# Mutating a nanobody against the transglycosylase RlpA

The target was the bacterial endolytic peptidoglycan transglycosylase RlpA.

Target sequence: MQHIQKGLLLSLCLLLAACSSRYDESHGGSWRGYSETGYASYYADRYHGKKTASGERYRNNLNSAAHMELPFGSMVRVTNLANGKSVVVKVNDRGAFKNGRIIDLSKSAFSTIGNIREGIIKVKIEVL

Starting nanobody, numbered sequentially along its chain: QVQLQESGGGLVQAGGSLRLSCAASGTTSSINMTGWYRQAPGKERELVASITSSGTIDYADSVKGRFTISRDNAKNTVYLQMNSLKPEDTAVYYCAVLLRGSSRPLSEDGYWGQGTQVTVSS

Computed backbone of the complex, before any changes:
Amino acid sequence: MQHIQKGLLLSLCLLLAACSSRYDESHGGSWRGYSETGYASYYADRYHGKKTASGERYRNNLNSAAHMELPFGSMVRVTNLANGKSVVVKVNDRGAFKNGRIIDLSKSAFSTIGNIREGIIKVKIEVL
Amino acid sequence: QVQLQESGGGLVQAGGSLRLSCAASGTTSSINMTGWYRQAPGKERELVASITSSGTIDYADSVKGRFTISRDNAKNTVYLQMNSLKPEDTAVYYCAVLLRGSSRPLSEDGYWGQGTQVTVSS
């Protein structure tokens, strides 16, 4: 009971603090410095040319990403934690993620920092 | 499964205001994002404004400062307040939502309203 309450309070505080410290109601709020660790995957080829949630078209060969919360247009450094390679992507889409996945990368962005055959890689993301 | 009911479109003079409503029903707790999109004749559909479940808001540059998106969670309704309307705002406006667990892109896995016409006369 006690550790469940403490865990729930800590989780709630982290979520609220993260939202408050990251969110700016002026429509371009400062997410600069936000970082998150989790898993990345990439878009299937069939999505090439399809409209994203921002209205931009997804392109296999451009460095873009889907994220659940970051404003469209956010520039994000994605680092593969296994090999230290990085790529910068523009957030132009939304995704529903589960199982620890926090970002989906364009095929070119994923290929820059990992092997397509891996399917999923562990990453740190940092908003620039 | 989500159903969307759009309302609030119509004819208005330039400089006027309209408020669009998008009322959602069904499994609304799984909504990840709600967006307003518009399509003018001969143009591609474009994002106007969106709001995520956590409250992140995005606006198209062409509407910043004139349009405001807001959400009433008790009514499961997202609003688009459109002020200082211009003839170039004339379009069919669509509400769309993305659910948790949906694949990408929104055009394939999003739930869309039927659209509401907004006409701004000079």
């Amino acid at each position: 009971m006690q550790h469940i309450q403490k865990g729930l309070l800590l989780s709630l505080c982290l979520l609220l603090a993260a939202c408050s410290s990251r969110y700016d109601e002026s429509h371009g709020g400062s997410w600069r410095g936000y970082s998150e660790t989790g898993y990345a995957s990439y878009y299937a080829d069939r999505y090439h040319g399809k409209k994203t949630a921002s209205g931009e078209r997804y392109r296999n060969n451009l460095n873009s990403a889907a994220h659940m919360e970051l404003p469209f247009g956010s520039m994000v450094r994605v680092t593969n934690l296994a090999n230290g390679k990085s790529v910068v992507v523009k957030v132009n889409d939304r995704g529903a993620f589960k199982n620890g996945r926090i970002i989906d990368l364009s095929k070119s962005a994923f290929s820059t920092i990992g092997n397509i055959r891996e399917g999923i890689i562990k990453v740190k993301i940092e908003v620039l | 499964q989500v159903q969307l009911q759009e309302s609030g479109g119509g004819l208005v003079q330039a400089g006027g205001s309209l408020r669009l409503s998008c009322a959602a029903s069904g499994t609304t707790s799984s909504i990840n994002m709600t967006g307003w999109y518009r399509q003018a004749p001969g143009k591609e559909r474009e994002l106007v404004a969106s709001i995520t479940s956590s409250g992140t808001i995005d606006y198209a540059d062409s509407v910043k400062g004139r349009f405001t998106i807001s959400r009433d969670n008790a009514k499961n309704t997202v609003y688009l307040q459109m002020n200082s309307l211009k003839p170039e705002d004339t379009a069919v406006y669509y509400c769309a939502v993305l659910l948790r667990g949906s694949s990408r892109p929104l055009s394939e896995d999003g739930y869309w309203g039927q659209g509401t016409q907004v006409t701004v006369s000079s």

All structures and binding effects here were computed and would need experimental confirmation.

## Round 1: Asp58→Leu

Checked in silico, Asp58→Leu looked like a downgrade. In the binder's CDR2 loop, Asp58 had rested against target Pro71 and Phe72, hydrogen-bonded to the Phe72 backbone and formed a salt bridge with target Arg94. Leucine's hydrophobic side chain could make neither polar interaction and may have fitted poorly, but the variant could not be placed reliably. The starting sequence remained the working design.

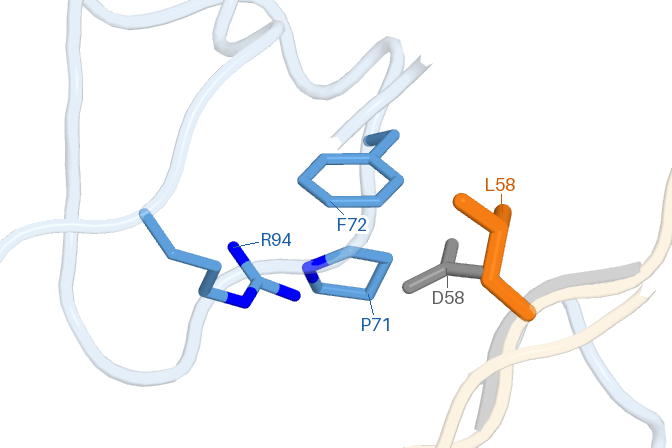
Asp58→Leu overlaid on the earlier pose, with the old side chain gray, the new one orange, and target Pro71, Phe72 and Arg94 blue. Here and below, any dashes link polar atoms that lie close in one sampled model; a bond that most other predictions lack is treated as absent in the text.

## Round 2: Tyr59→Ser/Leu98→Tyr

Tyr59→Ser/Leu98→Tyr produced weaker predicted binding and was dropped. Binder Tyr59 had made no lasting target contact, whereas Leu98 in CDR3 had lain against target Arg94. A larger ring may have crowded that spot, although the pose was uncertain and either mutation could have been responsible.

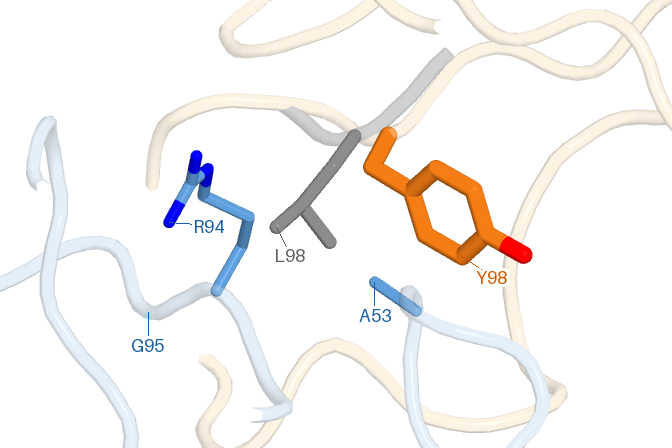
Leu98→Tyr beside target Ala53, Arg94 and Gly95.

## Round 3: Met33→Phe

Met33→Phe, as modeled, appeared to enhance binding. The CDR1 methionine had touched only target Arg94, while phenylalanine also reached target Ala53 and Phe72. Its broad, rigid ring probably filled the space between them better. Binder Thr52 and Ser53 also gained contacts with target Glu69, and the mutation entered the working design.

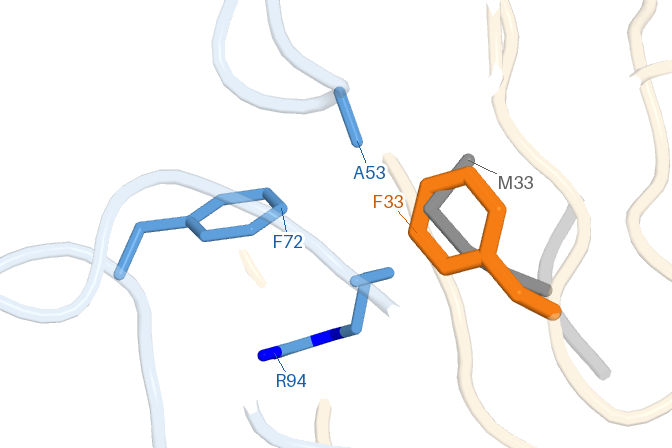
Met33→Phe with target Ala53, Phe72 and Arg94.

## Round 4: Thr56→Asn

When Thr56→Asn was modeled, the complex was greatly destabilized. Thr56 in CDR2 had hydrogen-bonded to the backbone of target Glu69 while nestling against Glu69 and Pro71. No reliable pose emerged, but asparagine's longer amide plausibly could not replace threonine's compact pairing of hydroxyl and methyl groups. Threonine stayed.

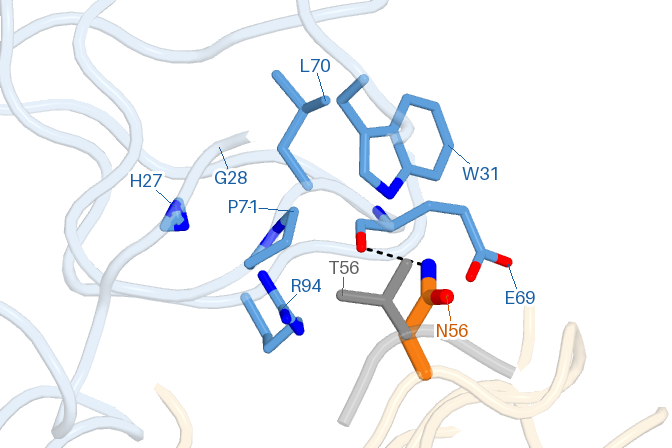
Thr56→Asn among target Trp31, Glu69, Leu70 and Pro71.

## Round 5: Asn32→Trp/Ser102→Val

For Asn32→Trp/Ser102→Val, binding was expected to be far weaker than the working design's. Both binder positions had met target Ala96, Asn32 in CDR1 through packing and Ser102 in CDR3 through a hydrogen bond between backbones. Bulky tryptophan or branched valine might have disrupted this close approach, but the variant's placement was unresolved. Neither was kept.

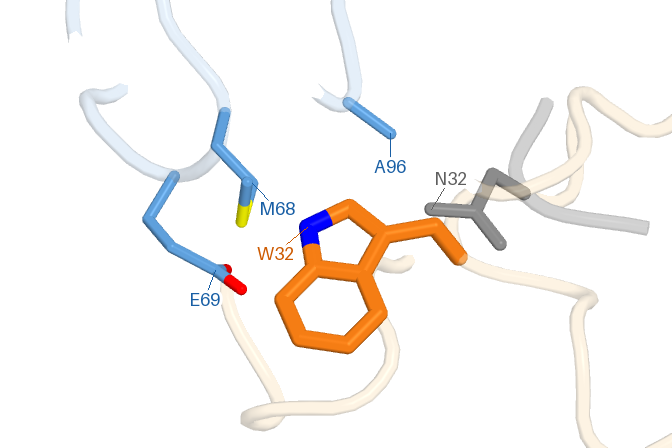
Asn32→Trp near target Met68, Glu69 and Ala96.

## Round 6: Ser54→Gly/Thr56→Ser

Placed in the working design, Ser54→Gly/Thr56→Ser shifted predicted binding unfavorably. Both CDR2 positions still hydrogen-bonded to target Glu69, with Gly54 using its backbone. However, Ser56 no longer reached target Pro71, and binder Ser53 lost its bond to Glu69. The missing threonine methyl group was a likely cause, though it was not tested alone. The pair was discarded.

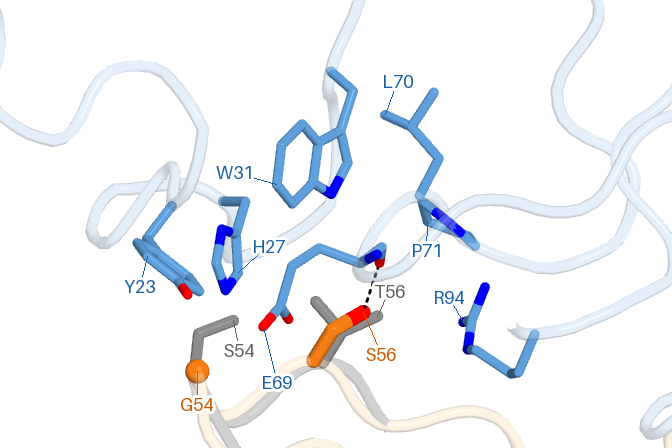
Ser54→Gly/Thr56→Ser with target Glu69, Leu70 and Pro71.

## Round 7: Asp58→Leu/Ser103→Trp

Asp58→Leu/Ser103→Trp looked like a large downgrade in silico and was rejected. Leucine again removed the binder carboxylate that had engaged target Arg94 and the Phe72 backbone. Ser103 in CDR3 had only grazed target Arg101 and Asp104, charged neighbors that may have suited tryptophan poorly. Without a trustworthy pose, that explanation remained tentative.

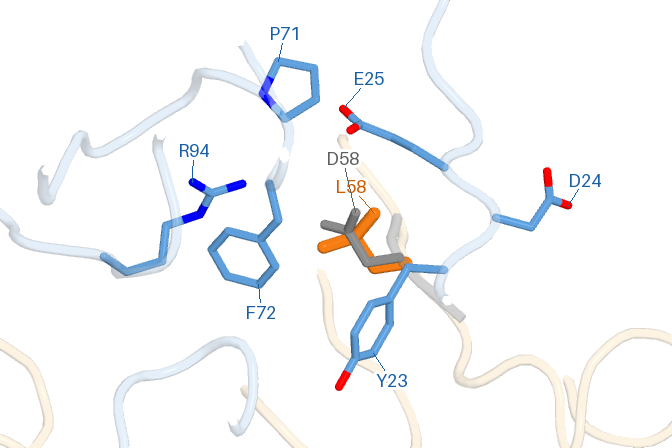
Asp58→Leu beside target Asp24, Pro71, Phe72 and Arg94.

## Round 8: Ser54→Gly/Ser103→Gly

Ser54→Gly/Ser103→Gly produced tighter predicted binding, and both were carried forward. Binder Gly54 replaced serine's hydrogen bond to target Glu69 with one from its backbone. Binder Gly103 stayed in faint contact with target Arg101 and Asp104 and also brushed Phe97. These small differences did not explain the gain, though glycine may have let the loops bend more comfortably.

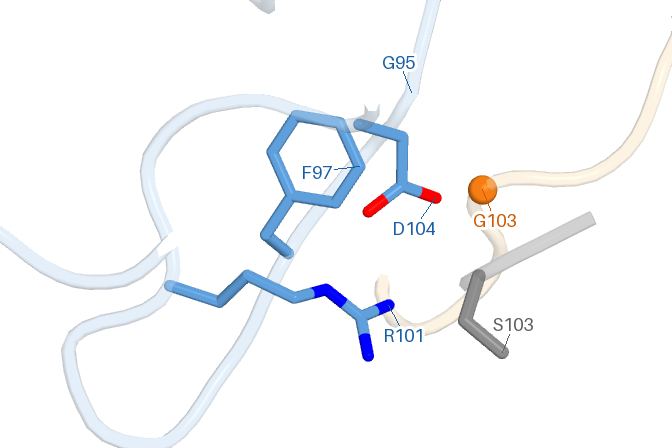
Ser103→Gly near target Gly95, Phe97, Arg101 and Asp104.

## Round 9: Gly54→Lys/Gly55→Asn

In the model, Gly54→Lys/Gly55→Asn appeared to leave binding essentially unaffected. In CDR2, Lys54 leaned on target Glu69 in place of the backbone hydrogen bond, and Asn55 lost glycine's marginal contact with that residue. Binder Ser102 also lost its bond to target Ala96. Positive charge near the glutamate may have offset these losses. The working design kept its glycines.

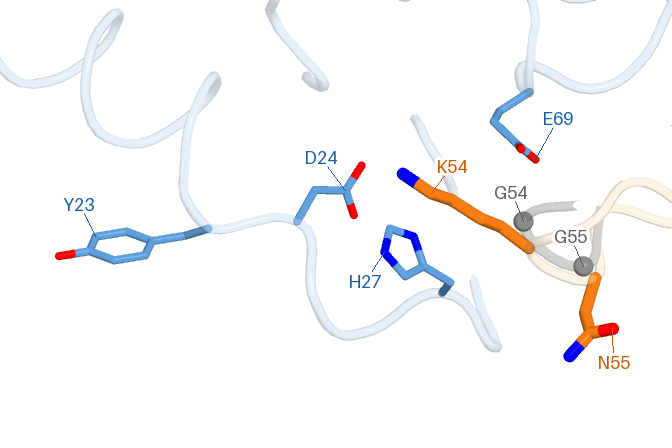
Gly54→Lys/Gly55→Asn with target Tyr23, Asp24, His27 and Glu69.

## Round 10: Asp58→Gly/Arg100→Val/Gly103→Ser/Leu106→Phe

When Asp58→Gly/Arg100→Val/Gly103→Ser/Leu106→Phe was modeled, the complex was stabilized. Binder Gly58 gave up aspartate's interactions with target Phe72 and Arg94, but its backbone bonded to target Tyr23, which binder Leu47 and Ser50 now also engaged.

In CDR3, Phe106 kept leucine's contact with target Ala53 and added packing and a backbone hydrogen bond with target Arg94. The Ser103 backbone bonded to target Arg101, while Val100, like arginine, merely skimmed target Ala96. Together the gains apparently outweighed the losses, which included binder Glu108's salt bridge to target Lys50. No single mutation could be credited, and all four were adopted.

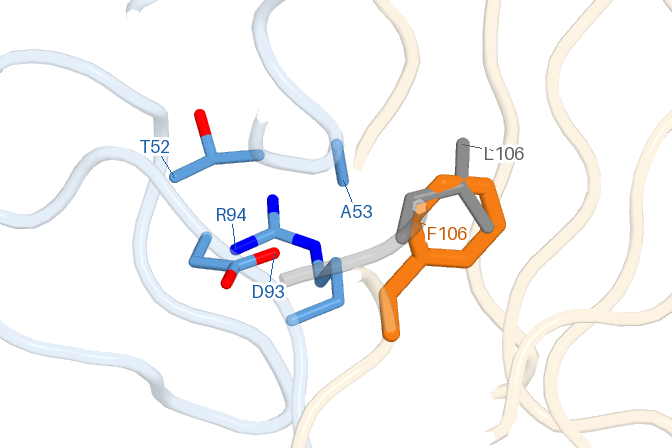
Leu106→Phe with target Thr52, Ala53, Asp93 and Arg94, the old binder overlaid on the new pose.

## Round 11: Val100→Arg/Ser103→Asp

The Val100→Arg/Ser103→Asp variant was expected to bind more strongly than the working design, and replaced it. Where binder Ser103 had offered a backbone hydrogen bond to target Arg101, aspartate formed salt bridges with target Lys98 and Arg101. The restored Arg100 still hardly met target Ala96. Elsewhere, binder Asn32 gained a bond to the target Gly95 backbone, while backbone bonds to target Arg22 and Asp24 disappeared. Charge pairing was a possible explanation, but the two mutations were not separated.

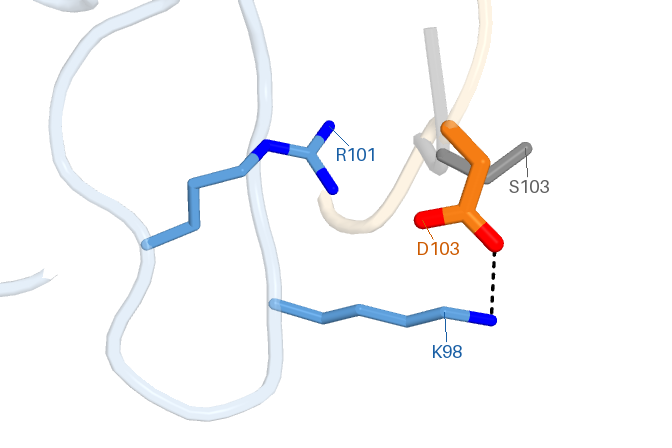
Ser103→Asp beside target Lys98 and Arg101.

## Round 12: Phe33→Ser/Gly55→Phe/Phe106→Leu/Ser107→Thr

Introducing Phe33→Ser/Gly55→Phe/Phe106→Leu/Ser107→Thr shifted predicted binding sharply for the worse. Binder Ser33 retained only a glancing contact with target Arg94, losing the ring's packing there and against Ala53 and Phe72. Binder Leu106 still met target Ala53, and positions 55 and 107 remained peripheral. Binder Glu108 lost its links to target Arg46 and Tyr47. Given round 3, removing Phe33 probably contributed, and the set was discarded.

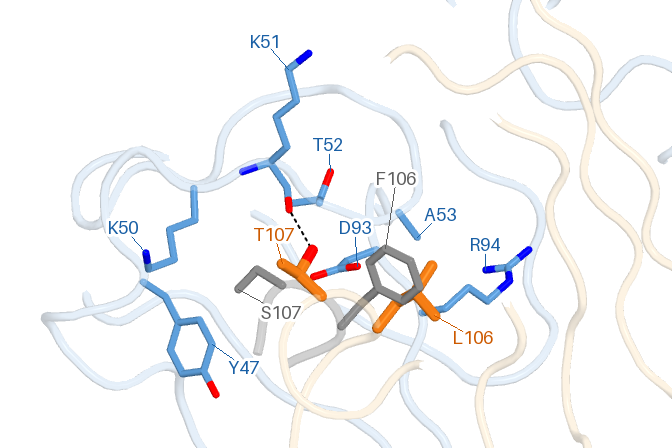
Phe106→Leu/Ser107→Thr near target Tyr47, Lys50, Lys51 and Ala53.

## Round 13: Asp103→Gly

Evaluated in silico, Asp103→Gly looked about neutral and was not adopted. The salt bridges to target Lys98 and Arg101 vanished, but the glycine backbone hydrogen-bonded to target Ala96 and Arg101, and binder Thr56 regained packing against target Glu69. These contacts may have compensated, suggesting that the charge added in round 11 was dispensable.

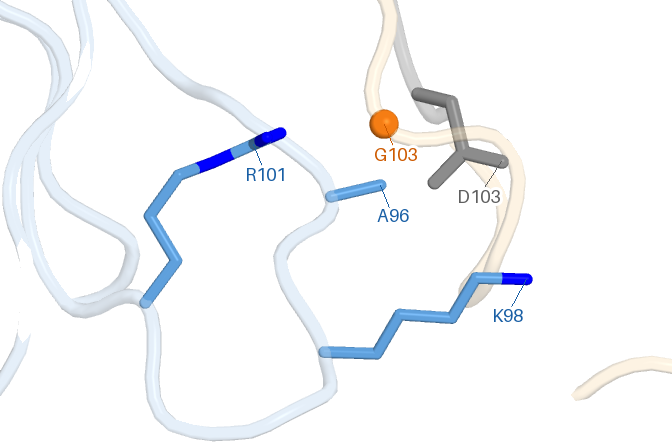
Asp103→Gly with target Ala96, Lys98 and Arg101.

## Round 14: Gly58→Asp/Asp109→Asn

Gly58→Asp/Asp109→Asn produced little change in predicted binding. Binder Gly58 had by now only brushed target Asp24, whereas aspartate recovered its contacts with target Pro71, Phe72 and Arg94. Binder Asn32, however, lost hold of target Met68 and Gly95, and CDR3 position 109 made no stable contact in either form. Restoring the salt bridge brought no evident net benefit in this pairing, so the working design stood.

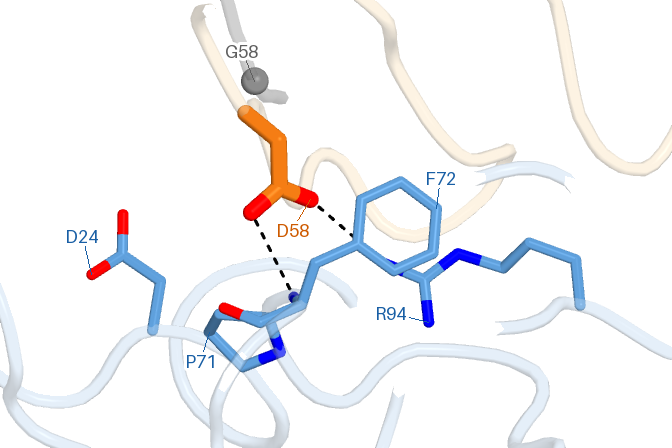
Gly58→Asp among target Asp24, Pro71, Phe72 and Arg94.

## Round 15: Gly101→Gln/Pro105→Tyr

As modeled, Gly101→Gln/Pro105→Tyr appeared to impair binding. In CDR3, Tyr105 kept proline's packing against target Tyr43 and Tyr47 and added contacts with target Tyr42, Phe97 and Asp104. Yet binder positions 101 and 102 lost their backbone bonds to target Ala96, with Gln101 bonding to target Lys98 instead. The original backbone pairing may have mattered more than the added contacts. Neither mutation was retained.

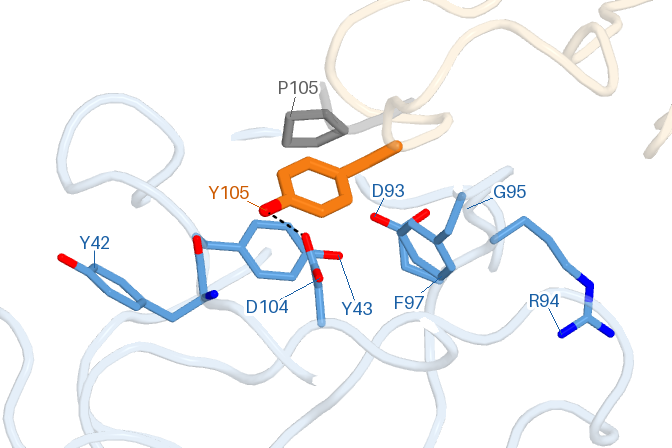
Pro105→Tyr beside target Tyr42, Tyr43, Phe97 and Asp104.

## Round 16: Pro105→Ala/Phe106→Leu

When Pro105→Ala/Phe106→Leu was modeled, the complex was severely destabilized. Binder Ala105 lost proline's contacts with target Tyr43 and Tyr47, and Leu106 left target Ala53, only grazing Lys51 and Thr52. Binder Leu98 and Ser102 also lost contacts with target Ala96. Smaller side chains and the loss of proline's rigidity probably loosened CDR3, and the pair was rejected.

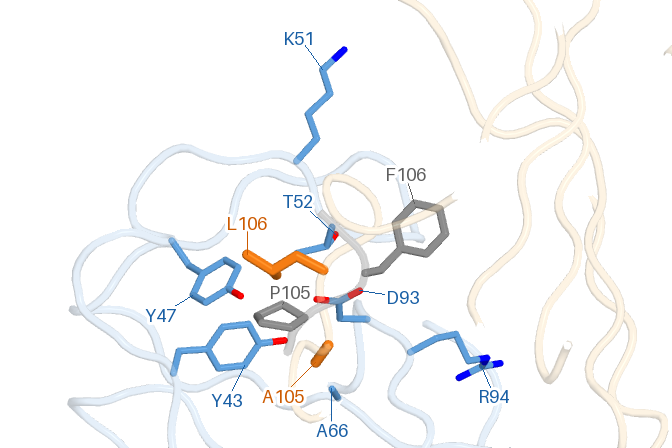
Pro105→Ala/Phe106→Leu with target Tyr43, Tyr47, Lys51 and Thr52.

## The final design: Met33→Phe/Ser54→Gly/Asp58→Gly/Ser103→Asp/Leu106→Phe

The working design from round 11 was the best overall. It was predicted to bind far better than the starting nanobody, with a confidently modeled interface.

Final sequence: QVQLQESGGGLVQAGGSLRLSCAASGTTSSINFTGWYRQAPGKERELVASITSGGTIGYADSVKGRFTISRDNAKNTVYLQMNSLKPEDTAVYYCAVLLRGSDRPFSEDGYWGQGTQVTVSS

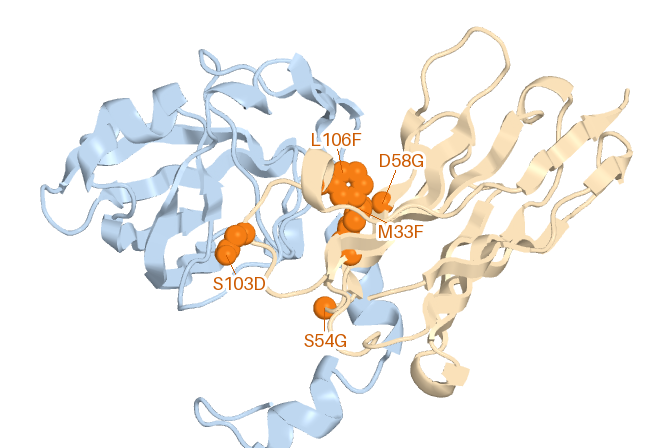
The final complex, with the target pale blue, the binder pale orange and side chains that differ from the start as orange spheres.

## What the predictions favored

The predictions favored hydrophobic packing around target Ala53, Phe72 and Arg94. Binder Phe33 was the only improvement demonstrated alone, while support for Leu98 and Phe106 came from combined mutations. At target Glu69 and Pro71, they favored a hydrogen-bonding CDR2 with threonine at position 56. In CDR3, they favored Gly101 and Ser102 pairing with the target Ala96 backbone, and Pro105 against target Tyr43 and Tyr47. Binder framework residues Tyr37, Glu44 and Leu47 supplied hydrogen bonding, salt bridges and packing, respectively, but were never varied.

Salt bridges from binder positions 58 and 103 appeared optional, since glycine and aspartate fared similarly. The models argued against leucine at 58 and asparagine at 56 and, less directly, against tryptophan at 32 or 103 and smaller side chains at 33, 105 or 106.